Redesigning a minibinder against an HxlR family regulator, one swap at a time

The target is a transcriptional regulator of the HxlR family from Microbacteriaceae, and the binder is a minibinder of 92 residues.

Target sequence: MRSPRVSNPRICSINDAMAIVGRKWVVVILRELLLNETTRFDDIVYETGIPRDILSSRLRDLEVSGLLMRERYSDRPARYEYRLTATGKDLYGVVQSIRTWGDIHLRNDPEYASDFVHDCGRIFHAKVVCSECGEELHAGDSHTTTDYHRSDTLVG

Starting binder, the first baseline: MENTITVYDVDNDKTYTYDLKEVDDIESVIEMWAKDQGYNADKIDFWGEYGSDKPFSEQPPDSETEAAFDVNNGFYFLKYKGGKATIRKIED

The two are predicted to dock like this:
Amino acid sequence: MRSPRVSNPRICSINDAMAIVGRKWVVVILRELLLNETTRFDDIVYETGIPRDILSSRLRDLEVSGLLMRERYSDRPARYEYRLTATGKDLYGVVQSIRTWGDIHLRNDPEYASDFVHDCGRIFHAKVVCSECGEELHAGDSHTTTDYHRSDTLVG
Amino acid sequence: MENTITVYDVDNDKTYTYDLKEVDDIESVIEMWAKDQGYNADKIDFWGEYGSDKPFSEQPPDSETEAAFDVNNGFYFLKYKGGKATIRKIED
């Protein structure tokens, strides 16, 4: 049985990551869990404005994906603190890079800037460097050495 | 609201009425509703944070509680205010 080909999507790890962190609100939830140590449900709601049903759904999806765990602090009613797993914590650099890009390109008013202090004692922003030579990454300075694998996507 | 709490099941367009002698907090309401669906109430998994740990009869009339929960491979949201609740499936 054949269908006309409509598209030929690349198979890549960015697609896999976006299936998790590309859901609405997820990066904002990660901001609270990683940068602001906001771990209780109603505190996350207060800081983000996410509707409670949506927040519950995102937290559940993050646990199913292995990025989040719950720690009970009340038995009845059941209440939890939400904490990232080691895998979830590895998104820290991603979130800080998003913040850095946003601070540089989208925020023109210093009244709304927030400073973060690194354990080295300095106010900081993220810098993305080559893992092999340490030079800062710029668009246009790299190339792929392999063709992407593709899925045959059948539409119809 | 005197001696009962009502639960409107949005997805089934049905109202359930529970005696406050048999349900006195959000978890017991969810457990009873799950039993009425034929679900295993011992397998409910709760999400989010929900309101007072006092019995319903001791809560102010404007008290509100919201809860999310898994049961029977479904994911649901309860809203409660003043003796009335709704339960609906979370669509996502």

Every structure and every binding effect described here is a computational prediction, not a laboratory measurement.

What happens when D25, in the binder's loop just ahead of helix 1, becomes valine? The D25V mutant is expected to be a weaker binder, so the baseline stays as it is. D25 forms a salt bridge with the target's R76. V25 still lies against that arginine, but it has no charge to offer it. The likely reason for the drop is that lost charge pairing, which contact with a small greasy side chain doesn't replace.

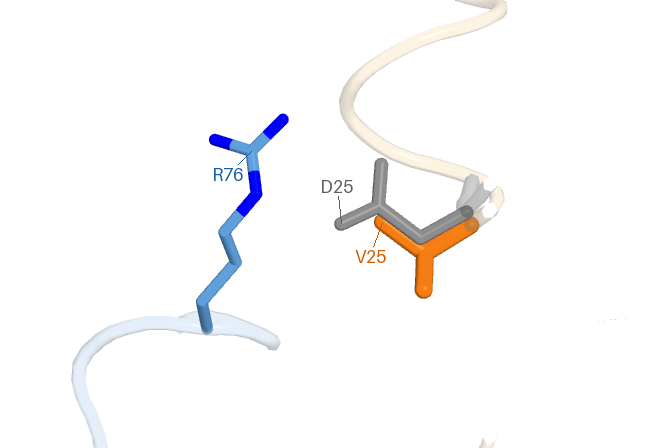
Close-up of D25V, with the old side chain in gray, the new one in orange and the target's R76 in blue. The close-ups each come from a single predicted structure, whose polar contacts are dashed; only those that persist from model to model count as bonds in the text.

Does Y50 on strand 3 need to be a tyrosine, or will methionine do? The calculation sees little to choose between Y50M and the baseline, and the swap is not carried forward. Y50 makes only slight contact with the target's R79. M50 rests on the target's P77 instead, while the binder's F46 gains contact with A78 and its E49 gains a salt bridge with R79. Against that, the binder's I90 loses its contact with D53. These gains and losses may roughly cancel.

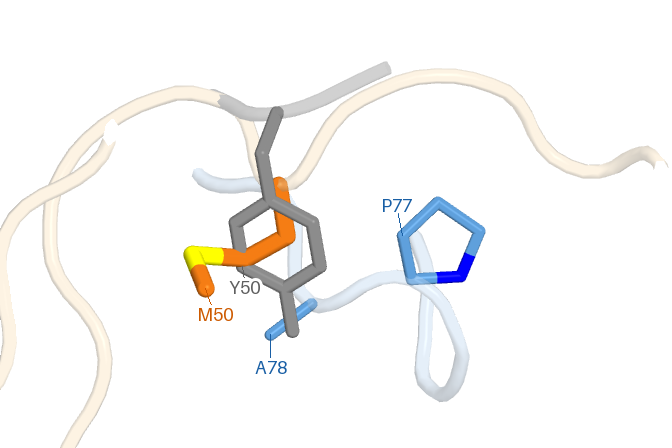
Close-up of Y50M, with the target's P77 and A78.

What if two charged binder residues change together, D45 on strand 3 to leucine and R88 on strand 6 to glutamate? The D45L + R88E mutant is strongly disfavored by the calculation, and the baseline is kept. In the baseline, D45 pairs with the target's R70 and R88 pairs with the target's D53. The mutant can't be placed on the target with any confidence, so there are no new contacts to read. Both swaps remove a matched charge, and R88E would set an acid where a base had faced an acid. That probably hurts, but the pair can't tell us which swap matters more.

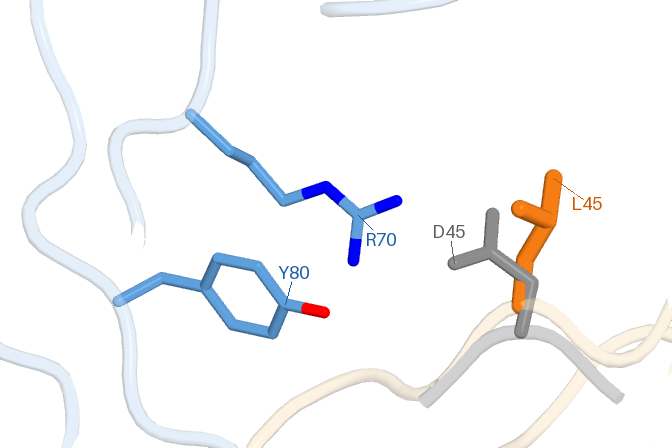
Close-up of D45L, with the target's R70 and Y80.

Can G48, in the middle of strand 3, carry a large side chain such as tyrosine? G48Y is expected to be a weaker binder, and glycine remains in the baseline. On paper the new residue is busy: Y48 lies against the target's F41 and R52 and hydrogen-bonds to D42 and R52. What disappears is the backbone hydrogen bond from G48 to the target's Y82, along with the one from the neighboring F46 to R70. A plausible reading is that the bulk of tyrosine disturbs the strand's own backbone pairing, at a cost the new contacts don't repay.

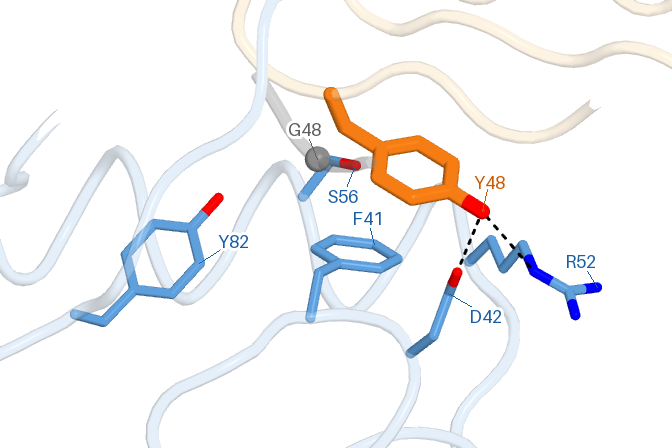
Close-up of G48Y, with the target's F41, D42, R52, S56 and Y82.

How do smaller side chains fare on strand 5, with F75 changed to serine and F77 to isoleucine? The calculation puts F75S + F77I far below the baseline, which doesn't change. F75 covers the target's S56, S57 and R60, and F77 sits against R52 and D53. With both rings gone, the model no longer finds a dependable way to dock the binder. Loss of aromatic surface is the natural suspect, though the double swap doesn't show how the damage divides.

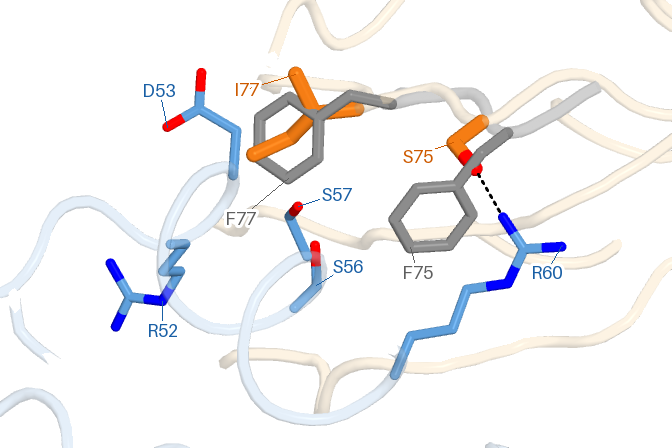
Close-up of F75S and F77I, with the target's R52, D53, S56, S57 and R60.

And if F75 goes the other way, to the larger tryptophan? The F75W mutant is predicted to bind about as well as the baseline, so phenylalanine stays. W75 keeps the contacts with the target's S56, S57 and R60 and adds a hydrogen bond to S57, while the binder's I90 loses its contact with D53. It seems that a broad aromatic ring is what this spot uses, and either residue supplies one.

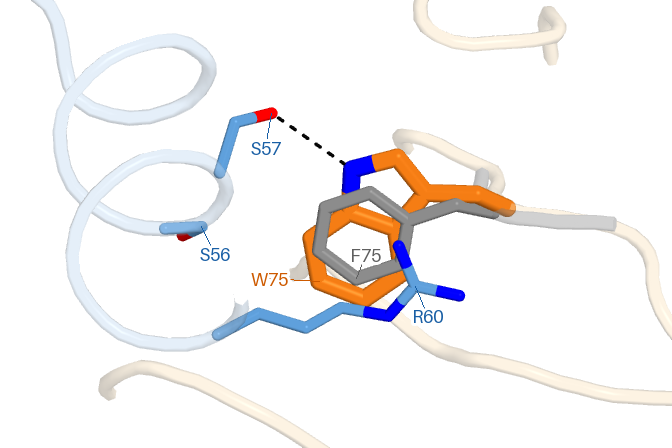
Close-up of F75W, with the target's S56, S57 and R60.

What about tyrosine at 75, paired with a lysine in place of T4 on strand 1? T4K + F75Y is expected to be a much weaker binder, and neither swap is kept. The contacts don't explain why. Y75 still covers the target's S56, S57 and R60 and adds a hydrogen bond to the backbone of S56. Position 4 has no lasting contact with the target before or after. The binder's I90 does let go of D53, but the same loss accompanies F75W, which holds level. The cause stays open, and so does the question of which swap is responsible.

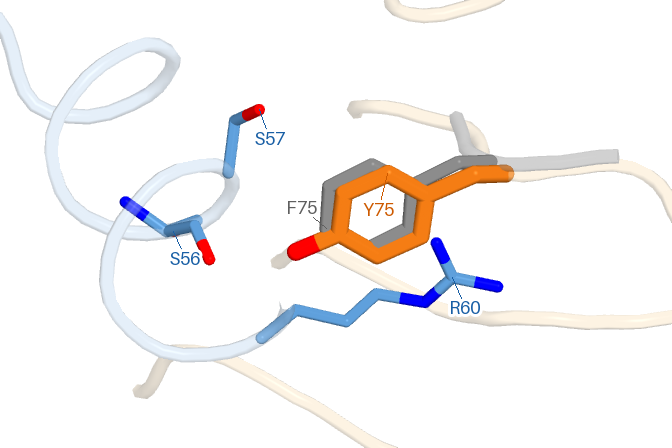
Close-up of F75Y, with the target's S56, S57 and R60.

Next, what do G51V, in the loop after strand 3, and R88M, on strand 6, do together? This mutant is heavily disfavored by the calculation, leaving the baseline in place. G51 gives a backbone hydrogen bond to the target's R79, and R88 a salt bridge to D53. Neither V51 nor M88 holds a stable contact with the target. F46 picks up contact with A78, while I90 loses D53. Methionine has no charge to pair with D53, which may account for part of the drop, but the two swaps can't be separated.

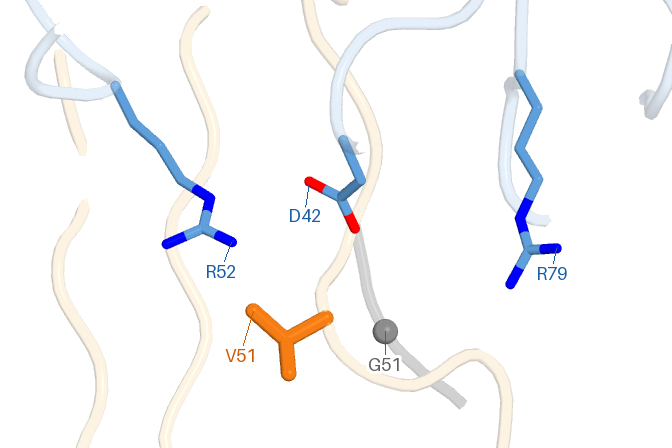
Close-up of G51V, with the target's D42, R52 and R79.

Is leucine an adequate stand-in for F77 on strand 5? F77L, tested alone, is expected to be a far weaker binder, and F77 remains. The phenylalanine lies across the target's R52 and D53. Leucine loses R52 altogether and keeps only a faint touch on D53. Leucine is greasy too, so the likely shortfall is the flat reach of an aromatic ring.

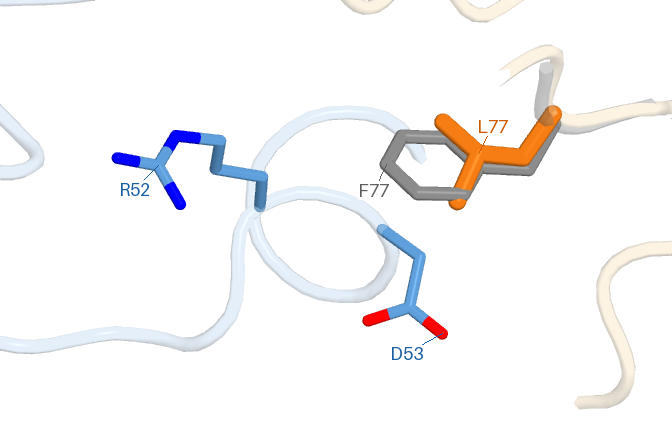
Close-up of F77L, with the target's R52 and D53.

What follows from changing E27 on helix 1 to leucine and D92, the binder's last residue, to glutamate? The calculation marks E27L + D92E down severely, and the baseline is unchanged. L27 still rests on the target's R76 and P77, but the salt bridge with R76 and the hydrogen bond to the backbone of A78 are gone. E92 keeps its acid, yet it loses the salt bridges with R23 and R58 and the hydrogen bond to S57, and it remains close to the like-charged D61. The extra length of glutamate may not suit that pocket of charges. Both ends of the interface lose polar contacts, so the blame can't be assigned to one.

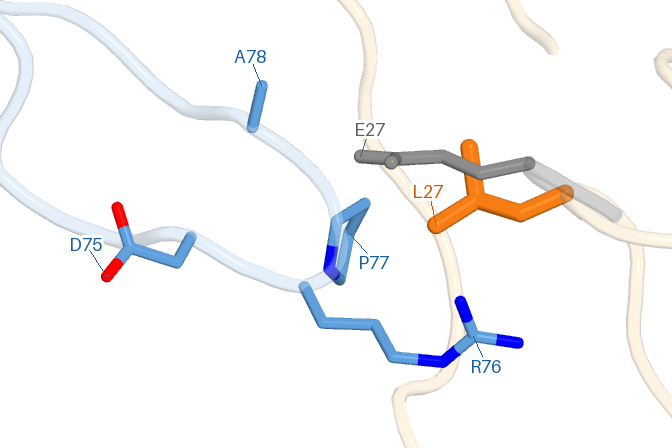
Close-up of E27L, with the target's D75, R76, P77 and A78.

Would a very small change at G48, to alanine, work alongside F77I? G48A + F77I is predicted to bind less well than the baseline, which carries on as before. A48 touches the target's F41, but the backbone hydrogen bond to Y82 is lost. I77 keeps D53 and gives up R52. Isoleucine, like leucine, lacks a ring to spread over both residues, which could explain some of the loss; how much belongs to G48A is unknown.

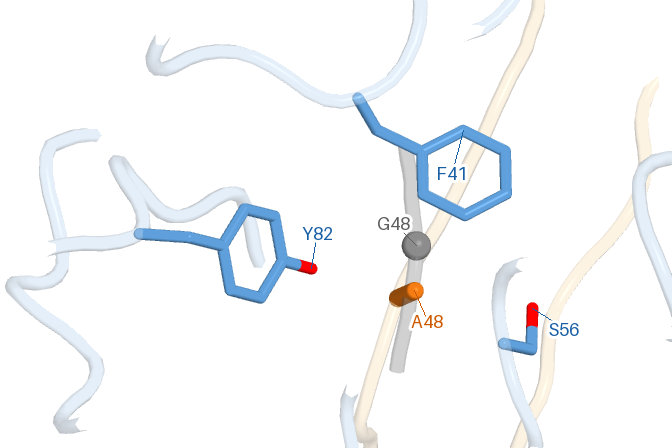
Close-up of G48A, with the target's F41, S56 and Y82.

What if W47, on strand 3, is swapped for arginine? W47R is favored by the calculation as a stronger binder, and it becomes the new baseline. The tryptophan lies over the target's L59, R60, E63, R70 and Y82. R47 covers less, keeping R60 and R70, and its positive charge sits near both of those arginines. It also forms a salt bridge with E63, which may be what outweighs the lost surface and the crowding of like charges. F46 and I90 each lose a contact, with R70 and D53 respectively.

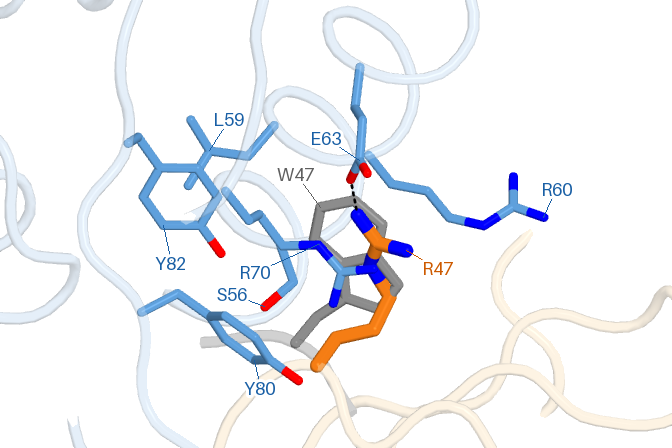
Close-up of W47R, with the target's S56, L59, R60, E63, R70, Y80 and Y82.

With R47 in place, does E49 on strand 3 need its acidic side chain? E49A comes out level with the baseline, so the glutamate is left alone. A49 still rests on the target's P77, and its backbone still hydrogen-bonds to R79, with a further backbone pairing to A78. Because backbone contacts don't depend on the side chain's charge, the small effect makes sense.

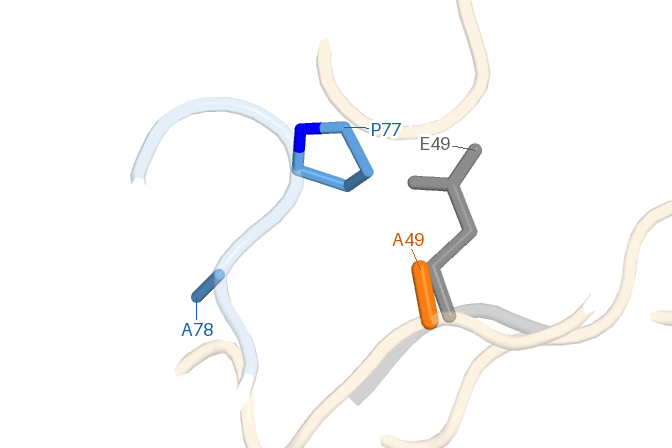
Close-up of E49A, with the target's P77 and A78.

How does tryptophan at 75 behave on this newer baseline, joined by I90L in the loop near the binder's end? F75W + I90L is expected to be a weaker binder, and neither swap is adopted. W75 now sits against the target's R60 and D61 and no longer covers S56 and S57. L90 makes the same slight contacts with D53 and S57 as I90 did. D92 loses its salt bridge with R23. The shifted tryptophan could be the cause, but the two swaps came together.

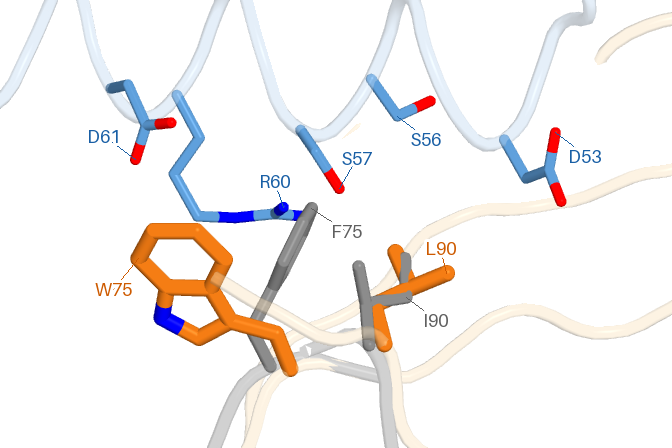
Close-up of F75W and I90L, with the target's D53, S56, S57, R60 and D61.

What becomes of the interface when E27 turns to methionine and F77 to tyrosine? The calculation favors E27M + F77Y over the baseline, and both swaps are carried forward. M27 gives up the salt bridge with the target's R76 and the hydrogen bond to A78's backbone, but lies against both R76 and P77. Y77 keeps the contacts with R52 and D53. The binder's E31 loses its own salt bridge with R76. One possible reason is that a flexible, greasy side chain suits P77 better than a charged one, though the gain can't be credited to either swap alone.

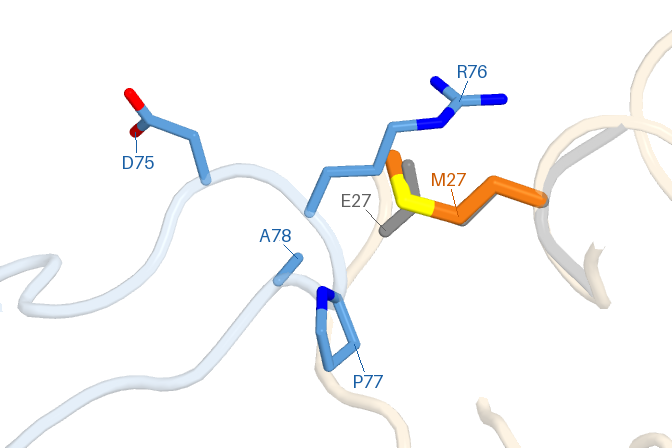
Close-up of E27M, with the target's D75, R76, P77 and A78.

That mutant is the overall best. It carries E27M, W47R and F77Y, and it is predicted to be a far stronger binder than the starting design.

Final binder: MENTITVYDVDNDKTYTYDLKEVDDIMSVIEMWAKDQGYNADKIDFRGEYGSDKPFSEQPPDSETEAAFDVNNGFYYLKYKGGKATIRKIED

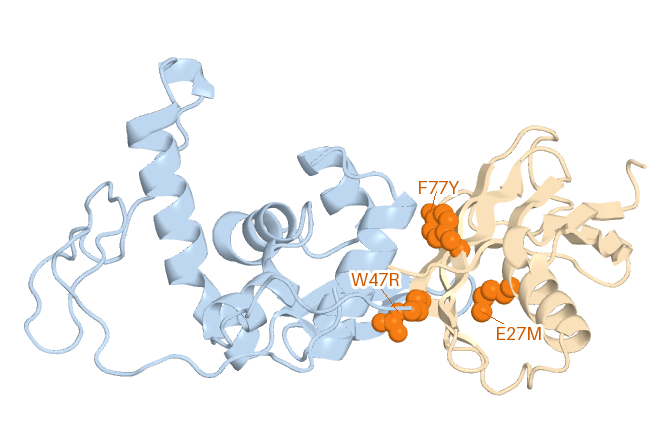
The whole final complex, with the target in pale blue, the binder in pale orange and the side chains that differ from the start as orange spheres.

So what does this target want from a binder? Its surface here is rich in arginines, with a few acids among them, and the predictions favor a binder that matches those charges. An acid at 25 suits R76, as the single swap to valine suggests. Acids at 45 and 92, facing R70 and the pair R23 and R58, and a base at 88, facing D53, look worth keeping too, though each was changed only in company. At 47, arginine is preferred to tryptophan, probably for its reach to E63.

Strand 5 wants aromatic rings. At 77, leucine alone costs a great deal, isoleucine appears only in weaker mutants, and tyrosine appears in the best one. At 75, phenylalanine is the safe choice: tryptophan matches it alone but not alongside I90L, and the poor result with tyrosine came with T4K.

On strand 3, glycine at 48 is best left alone. Tyrosine there is disfavored, and alanine was tried only with F77I. G51 also deserves caution, since its one test was paired. Positions 49 and 50 are more forgiving, accepting alanine and methionine respectively with little predicted change.

Position 27 teaches restraint. Leucine sits there in a much weaker mutant and methionine in the best, each with a partner swap, so a greasy side chain against R76 and P77 can evidently work, but its own contribution is unsettled. Above all, the predictions warn against trading a matched charge or an aromatic ring for a small or merely greasy side chain, and against judging a swap by how many new contacts it appears to make.